# Designing a minibinder against an HTH iclR-type domain-containing protein

The target was the HTH iclR-type domain-containing protein of Syntrophorhabdus sp. PtaB.Bin047.

Target sequence: MEQKKQRDYTIEVVDNAVTILLALGVPEYIQLSLKEISTTLNISSNITFRVLKTLEKRQLVEEVNGKWQVLPRTLSSPIPLPFSHDR

Starting binder sequence: SFREIAQEAYEILIRKVPDPEARRAARRVYERELAEKEEEAERLIAELEAESGGGGEEVAERRLEIIYEVVFDLLADMVAAIREVLRRRQ

Backbone model:
């Protein structure tokens, strides 16, 4: 019982993370507040915040002046590039 | 387990991306990186357990957080591959 409830929560968390990541890579959504992301994607503010903080911990997004944005390293990590300038 | 959550993330991602070329790009990343990311998650969990004197609920929650963090890394790499496919069409 507890394990099945945990899997349902896991699927919701992962689904919301996929939705946020796919959205934040679009030029229209480059810099959005927590509320704007939550409202635009119809994901609760609590879930949106938790996902964003996890992504921030992995250096995939950052918050600057109350706006969230995708970090450039999201495009470069594990994809081999001919050159890397951000060492 | 890491693989179970990673598999769920992969399946959810491809359901949201109807483009066959983008799906293939995501799959290649998943297959290429799954073992490396699992090893990273296992290493981080081992470090957590070595630093923690107790087990129980707090350690279990932190273990799950590590799994999500590494799965989100893998997910981001797959999304980057998808975006590259879609960008080339512009």
């Amino acid at each position: 019982m507890e394990q099945k409830k945990q899997r349902d929560y896991t699927i919701e968390v992962v689904d919301n993370a996929v939705t946020i990541l796919l959205a934040l890579g679009v030029p229209e959504y480059i810099q959005l507040s927590l509320k704007e992301i939550s409202t635009t994607l119809n994901i609760s503010s609590n879930i949106t915040f938790r996902v964003l903080k996890t992504l921030e911990k992995r250096q995939l997004v950052e918050e600057v002046n109350g706006k969230w944005q995708v970090l450039p390293r999201t495009l470069s990590s594990p994809i081999p590039l001919p050159f890397s300038h951000d060492r | 387990s890491f693989r179970e959550i990673a598999q769920e993330a992969y399946e959810i991602l491809i359901r949201k991306v109807p483009d066959p070329e983008a799906r293939r790009a995501a799959r290649r990343v998943y297959e290429r990186e799954l073992a490396e990311k699992e090893e990273e998650a296992e290493r981080l969990i081992a470090e957590l357990e070595a630093e923690s004197g107790g087990g129980g609920e707090e350690v279990a929650e932190r273990r799950l957080e590590i799994i999500y963090e590494v799965v989100f890394d893998l997910l981001a790499d797959m999304v980057a591959a998808i975006r590259e496919v879609l960008r080339r069409r512009q």

All structures and outcomes here were computed, with none measured in an assay.

## The two ends of the interface

The first mutant was E8K/R83I. In binder helix 1, E8 formed a salt bridge with target R7 and lay against I11; in helix 3, R83 rested on target G25. With these substitutions, predicted affinity stayed about where it was, and the starting design remained the running best. K8 and I83 kept the packing, but the salt bridge was gone and the binder shifted. New contacts from binder R87 to target G25 and E28 may have compensated.

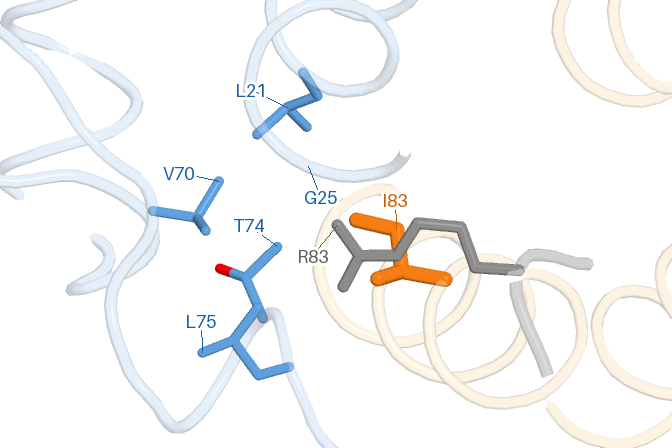
Binder R83I near target L21, G25 and L75, with the old side chain gray, the new one orange and target residues blue. In every panel, a dashed line is a polar contact in that particular model; the text goes by what most predictions agree on, which may be fewer bonds.

E65Q/L86Y replaced two helix 3 residues that had no persistent contact with the target. Predicted affinity increased, and this mutant became the running best. Q65 formed a hydrogen bond with target T54, while Y86 found no stable partner. The amide, which can donate as well as accept hydrogen bonds, offered a plausible explanation, but neither substitution was tested alone.

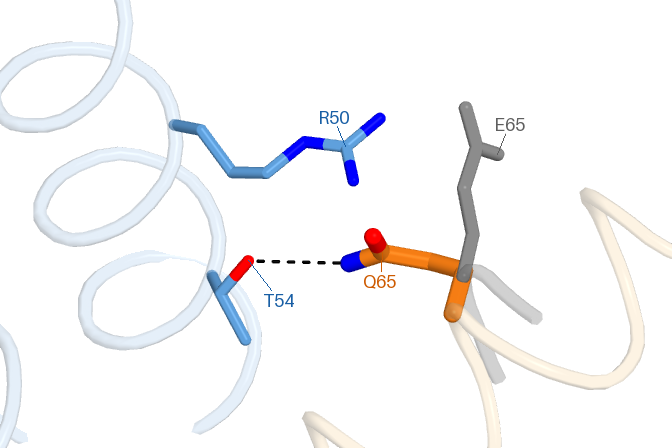
Binder E65Q with target R50 and T54.

D77N removed a negative charge from helix 3, at a position with no regular target partner. It did not appreciably move predicted binding and was set aside. N77 made no lasting contact either, so the charge appeared to matter little.

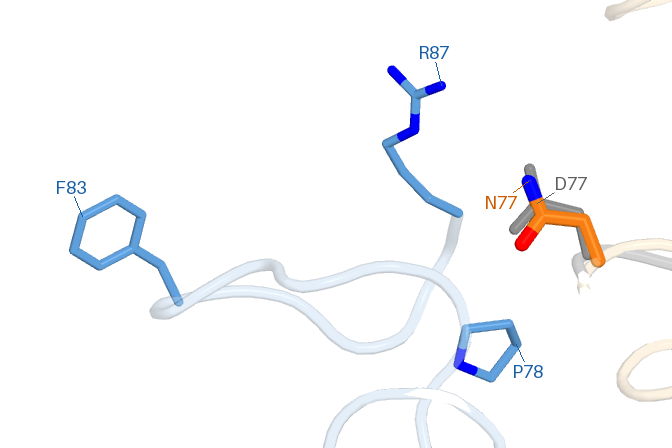
Binder D77N with target P78, F83 and R87.

## The surface around target K57 and R58

E8K/E69R reversed two charges. In the running best, binder E8 touched target I11, while E69 in helix 3 lay against target T54, K57 and R58 and formed a salt bridge with K57. Predicted affinity fell sharply, and the mutant was discarded. K8 sat near the like charge of target R7, and R69 only grazed R58. The binder shifted, losing its E40 salt bridge and Q65 hydrogen bond. Since E8K had been tolerated in another combination, the likelier cause was an arginine facing a positive patch, although both reversals could have contributed.

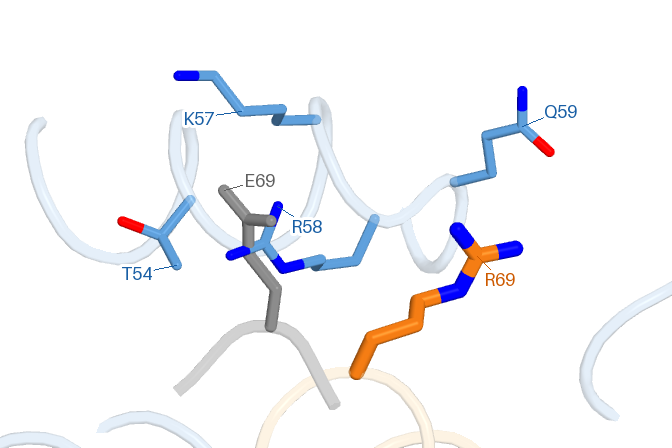
Binder E69R with target T54, K57 and R58.

E36K/D73Q altered E36, a helix 2 residue without sustained target contact, and D73 in helix 3, which packed against target R58 and paired with its charge. Relative to the running best, computed affinity decreased, so neither substitution was kept. K36 remained unengaged, and Q73 touched target L60 instead of R58. In the shifted complex, binder E69 left target K57 for R58. Loss of the carboxylate at position 73 was the probable cost, though E36K also made the binder more positive.

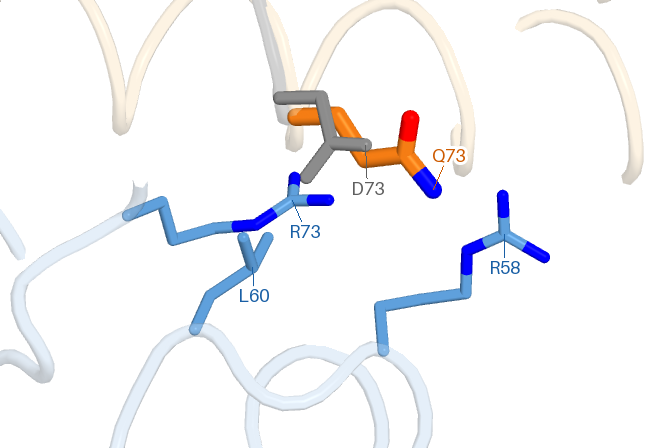
Binder D73Q with target R58 and L60.

D73E/D77N lengthened the same acidic partner of target R58 and again neutralized the unpaired D77. The pair improved predicted binding and became the running best. E73 preserved both the packing and the salt bridge, and N77 still had no partner. The binder settled differently, bringing its A76 onto target L21 and its V79 onto target L21 and G25. Because D77N alone had done little, D73E was the likely source of the gain: the extra methylene may have let the helix seat better while keeping the charge pair.

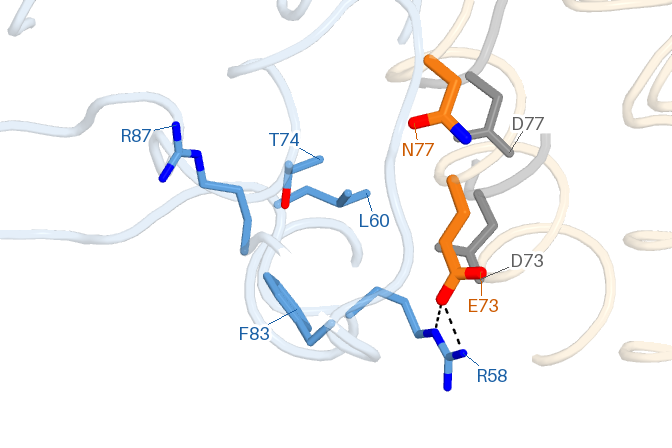
Binder D73E/D77N with target R58, L60 and F83.

## The packing face of helix 3

In Y68I/E84L, the binder gave up Y68, which hydrogen-bonded to target T10 and packed against V13, and E84, which touched target P78. Predicted affinity rose, and both substitutions were carried forward. I68 lay against target T10, L84 merely brushed target S77, and binder L64 reached target Q6. The tyrosine hydrogen bond was evidently dispensable, but with some packing also lost elsewhere, the contacts did not explain the gain.

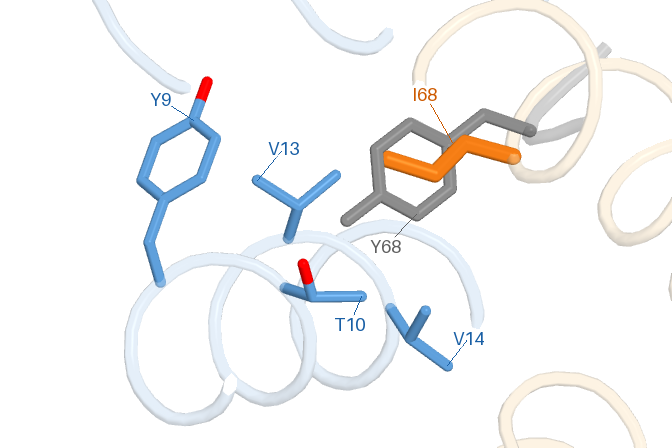
Binder Y68I with target T10, V13 and V14.

F72E/L75F changed the middle of this face, where binder F72 rested on target A17, T54 and L55, and binder L75 on target V18 and L21. Modelled affinity decreased steeply against the running best, which was retained. E72 still touched target A17 and L55, and F75 touched only V18. Burying a carboxylate among nonpolar side chains costs hydration without supplying a countercharge, and the larger ring at 75 may have fitted poorly. The two effects could not be separated.

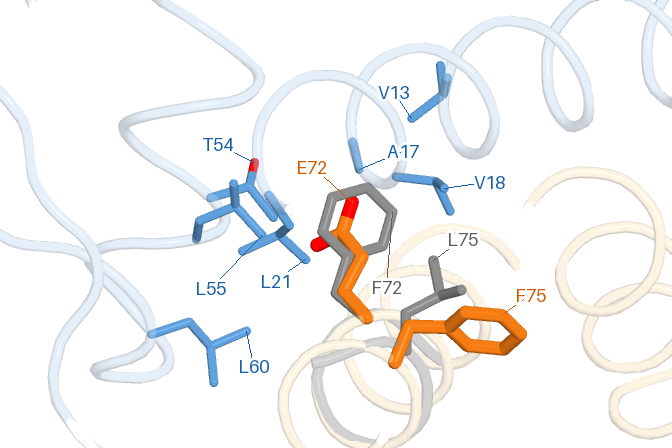
Binder F72E/L75F with target A17, V18, L21, T54 and L55.

## Helix 1 and the neighboring helices

K16I replaced a helix 1 lysine that formed a salt bridge with target D15, hydrogen-bonded to T19 and packed along V18 and L22. The substitution severely impaired predicted binding and was not kept. The binder could no longer be placed on the target with confidence, so no new contacts could be assigned. Lysine combines a nonpolar stem with a charged tip, and isoleucine presumably failed to replace the polar interactions of that tip.

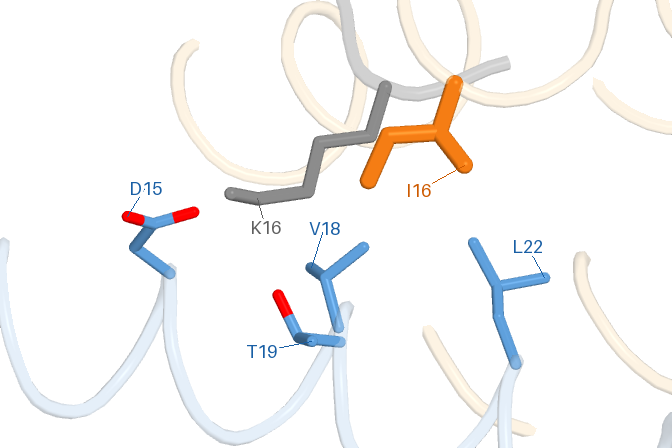
Binder K16I with target D15, V18, T19 and L22.

L13M/E69H altered L13 in helix 1, which lay on target V18 and L22, and E69, the binder's salt-bridge partner for target K57. With this pair, predicted affinity fell, and the running best stood. M13 kept only V18, while H69 touched target T54 and R58 without forming a salt bridge. As with E69R, the result suggested a preference for an acid at 69, although the reduced packing at 13 may have shared the blame.

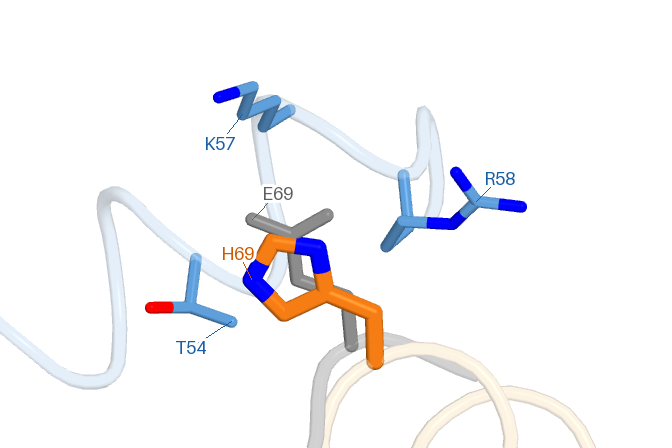
Binder E69H with target T54, K57 and R58.

E47A shortened a helix 2 glutamate that stood clear of the target. Computed affinity was maintained at about the level of the running best, and the substitution was not adopted. A47 was equally remote, which probably explained the indifference.

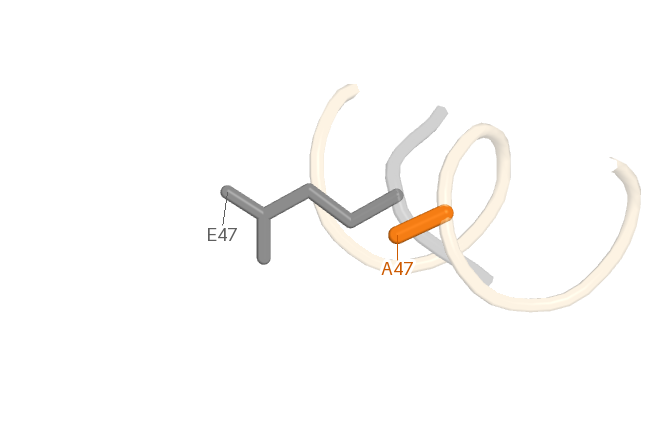
Binder E47A, with no target residue near enough to draw.

V29A/L34K replaced two nonpolar helix 2 residues, neither in steady contact with the target. The pair left predicted binding essentially unmoved and was not carried forward. Neither new side chain engaged the target. Binder L75 lost target L21 and binder R87 lost target E28, apparently at little cost.

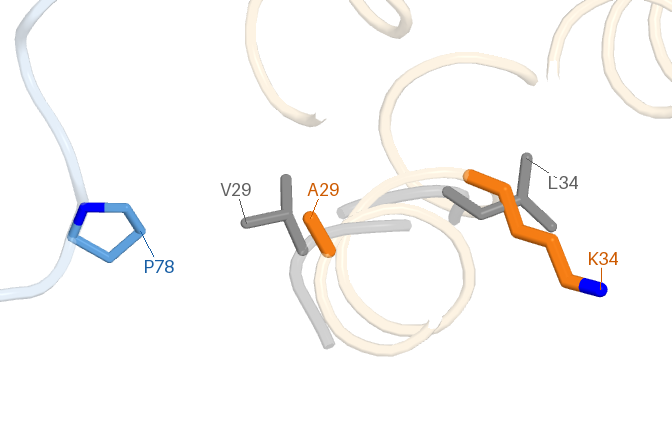
Binder V29A/L34K with target P78.

K16L/A80G exchanged the lysine that met target D15, V18, T19 and L22, together with a helix 3 alanine that had no consistent partner in the running best. Predicted affinity fell, and the mutant was dropped. L16 retained only the packing on target L22, and G80 made no stable contact. Loss of the lysine's polar interactions was again a likely cause, and glycine can also destabilize a helix. The contacts did not show why the decline was milder than with isoleucine.

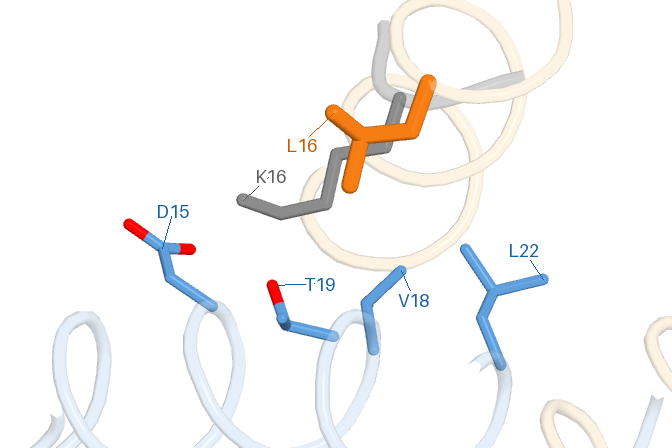
Binder K16L with target D15, V18, T19 and L22.

K16F/R88W put aromatic rings in place of the same lysine and of R88, which lightly touched target L81 from the end of helix 3. Predicted affinity decreased greatly, leaving the running best unchanged. F16 packed against target V18 and L22 but had no polar link to D15 or T19, and W88 found no partner. Binder V17, L64 and I68 also lost contacts. Although R88W was not isolated, the three replacements of K16 together implied that nonpolar packing alone was insufficient there.

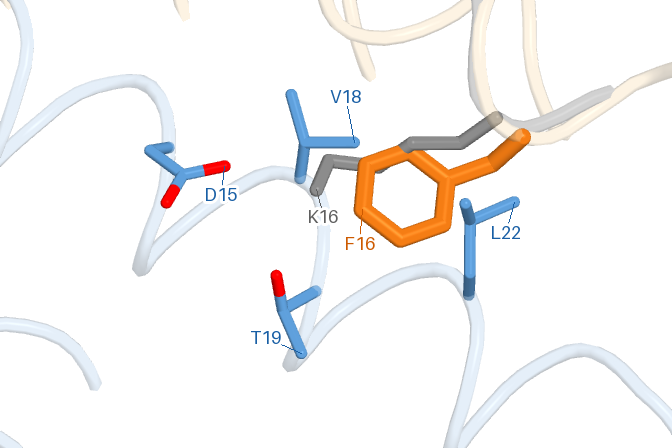
Binder K16F with target D15, V18, T19 and L22.

## The rim of the interface

R62A removed a positive charge from a helix 3 position that did not engage the target. It made little difference to predicted binding and was not retained. A62 also stayed out of contact. Binder L75 and A76 gained some packing and binder R87 lost its contact, changes that seemed to be small or to cancel.

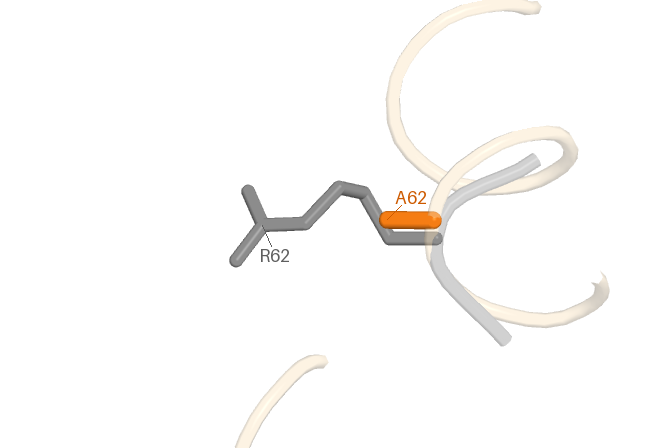
Binder R62A, with no target residue near enough to draw.

L44E introduced an acid into helix 2, where the leucine only skimmed target R58. With this substitution, predicted affinity rose, and the mutant became the running best. E44 formed a salt bridge with target R58, binder E69 now paired with that arginine too, and binder A76 regained target L21. As a single substitution, it gave direct support to the inference that this basic patch favored carboxylates.

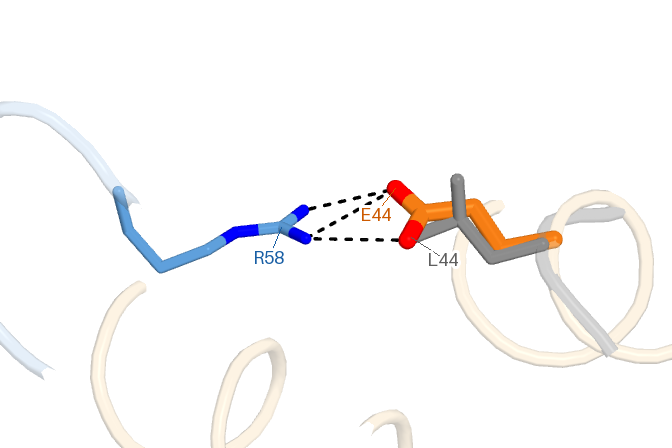
Binder L44E with target R58.

R15K/A80L changed R15, a helix 1 residue without a regular partner, and A80, which now touched target L75. Modelled affinity was roughly maintained, so the running best was kept. K15 remained unengaged, and L80 made only glancing contact with target T74. The larger side chain seemed to be accommodated without finding useful packing.

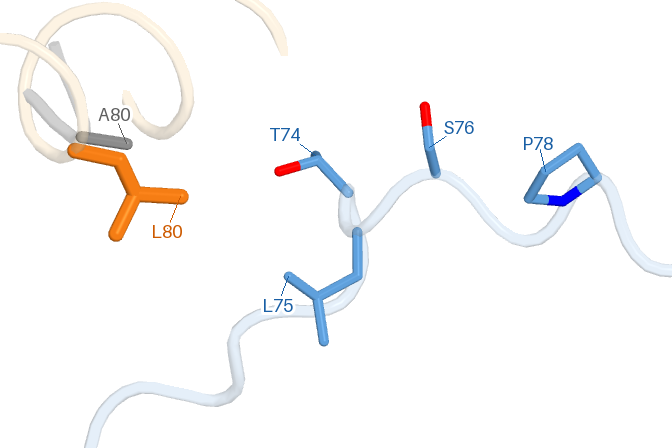
Binder A80L with target T74, L75, S76 and P78.

## What the target wants from a binder

The best design overall carried L44E/E65Q/Y68I/D73E/D77N/E84L/L86Y. Its interface was modelled with confidence, and its predicted binding was far better than that of the starting design.

Final binder sequence: SFREIAQEAYEILIRKVPDPEARRAARRVYERELAEKEEEAEREIAELEAESGGGGEEVAERRLQIIIEVVFELLANMVAAIRLVYRRRQ

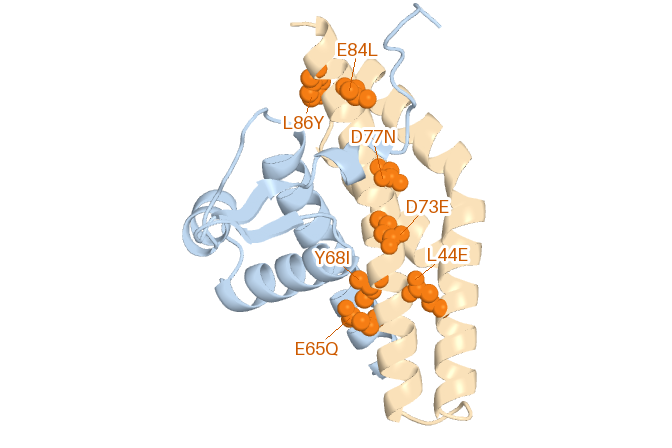
The final complex, with the target pale blue, the binder pale orange and side chains that differ from the start as orange spheres.

The predictions favored acids facing target K57 and R58. Binder E40, E44, E69 and E73 all formed salt bridges with R58 in the final complex, and E69 also paired with K57. They likewise favored lysine at binder position 16, with its stem on target V18 and L22 and its tip reaching D15 and T19.

Between these polar sites, the models favored nonpolar packing. Binder F72 lay on target V13, A17, T54 and L55, while binder L13, L75, A76 and V79 covered the surface formed by target V18, L21 and L22. At the edge, binder Y86 came to rest on target V26, and binder R83 and R87 paired with target E28, although contacts there varied among designs of similar predicted affinity. The Q65 hydrogen bond did not persist into the final model.

The changes to avoid, judging by the predictions, were nonpolar replacements of K16, loss or reversal of the charge at 69 or 73, and an acid at 72 combined with a bulkier residue at 75. Much of that evidence came from paired substitutions. Changes at unengaged binder positions such as 47, 62 and 77 had little predicted effect on their own.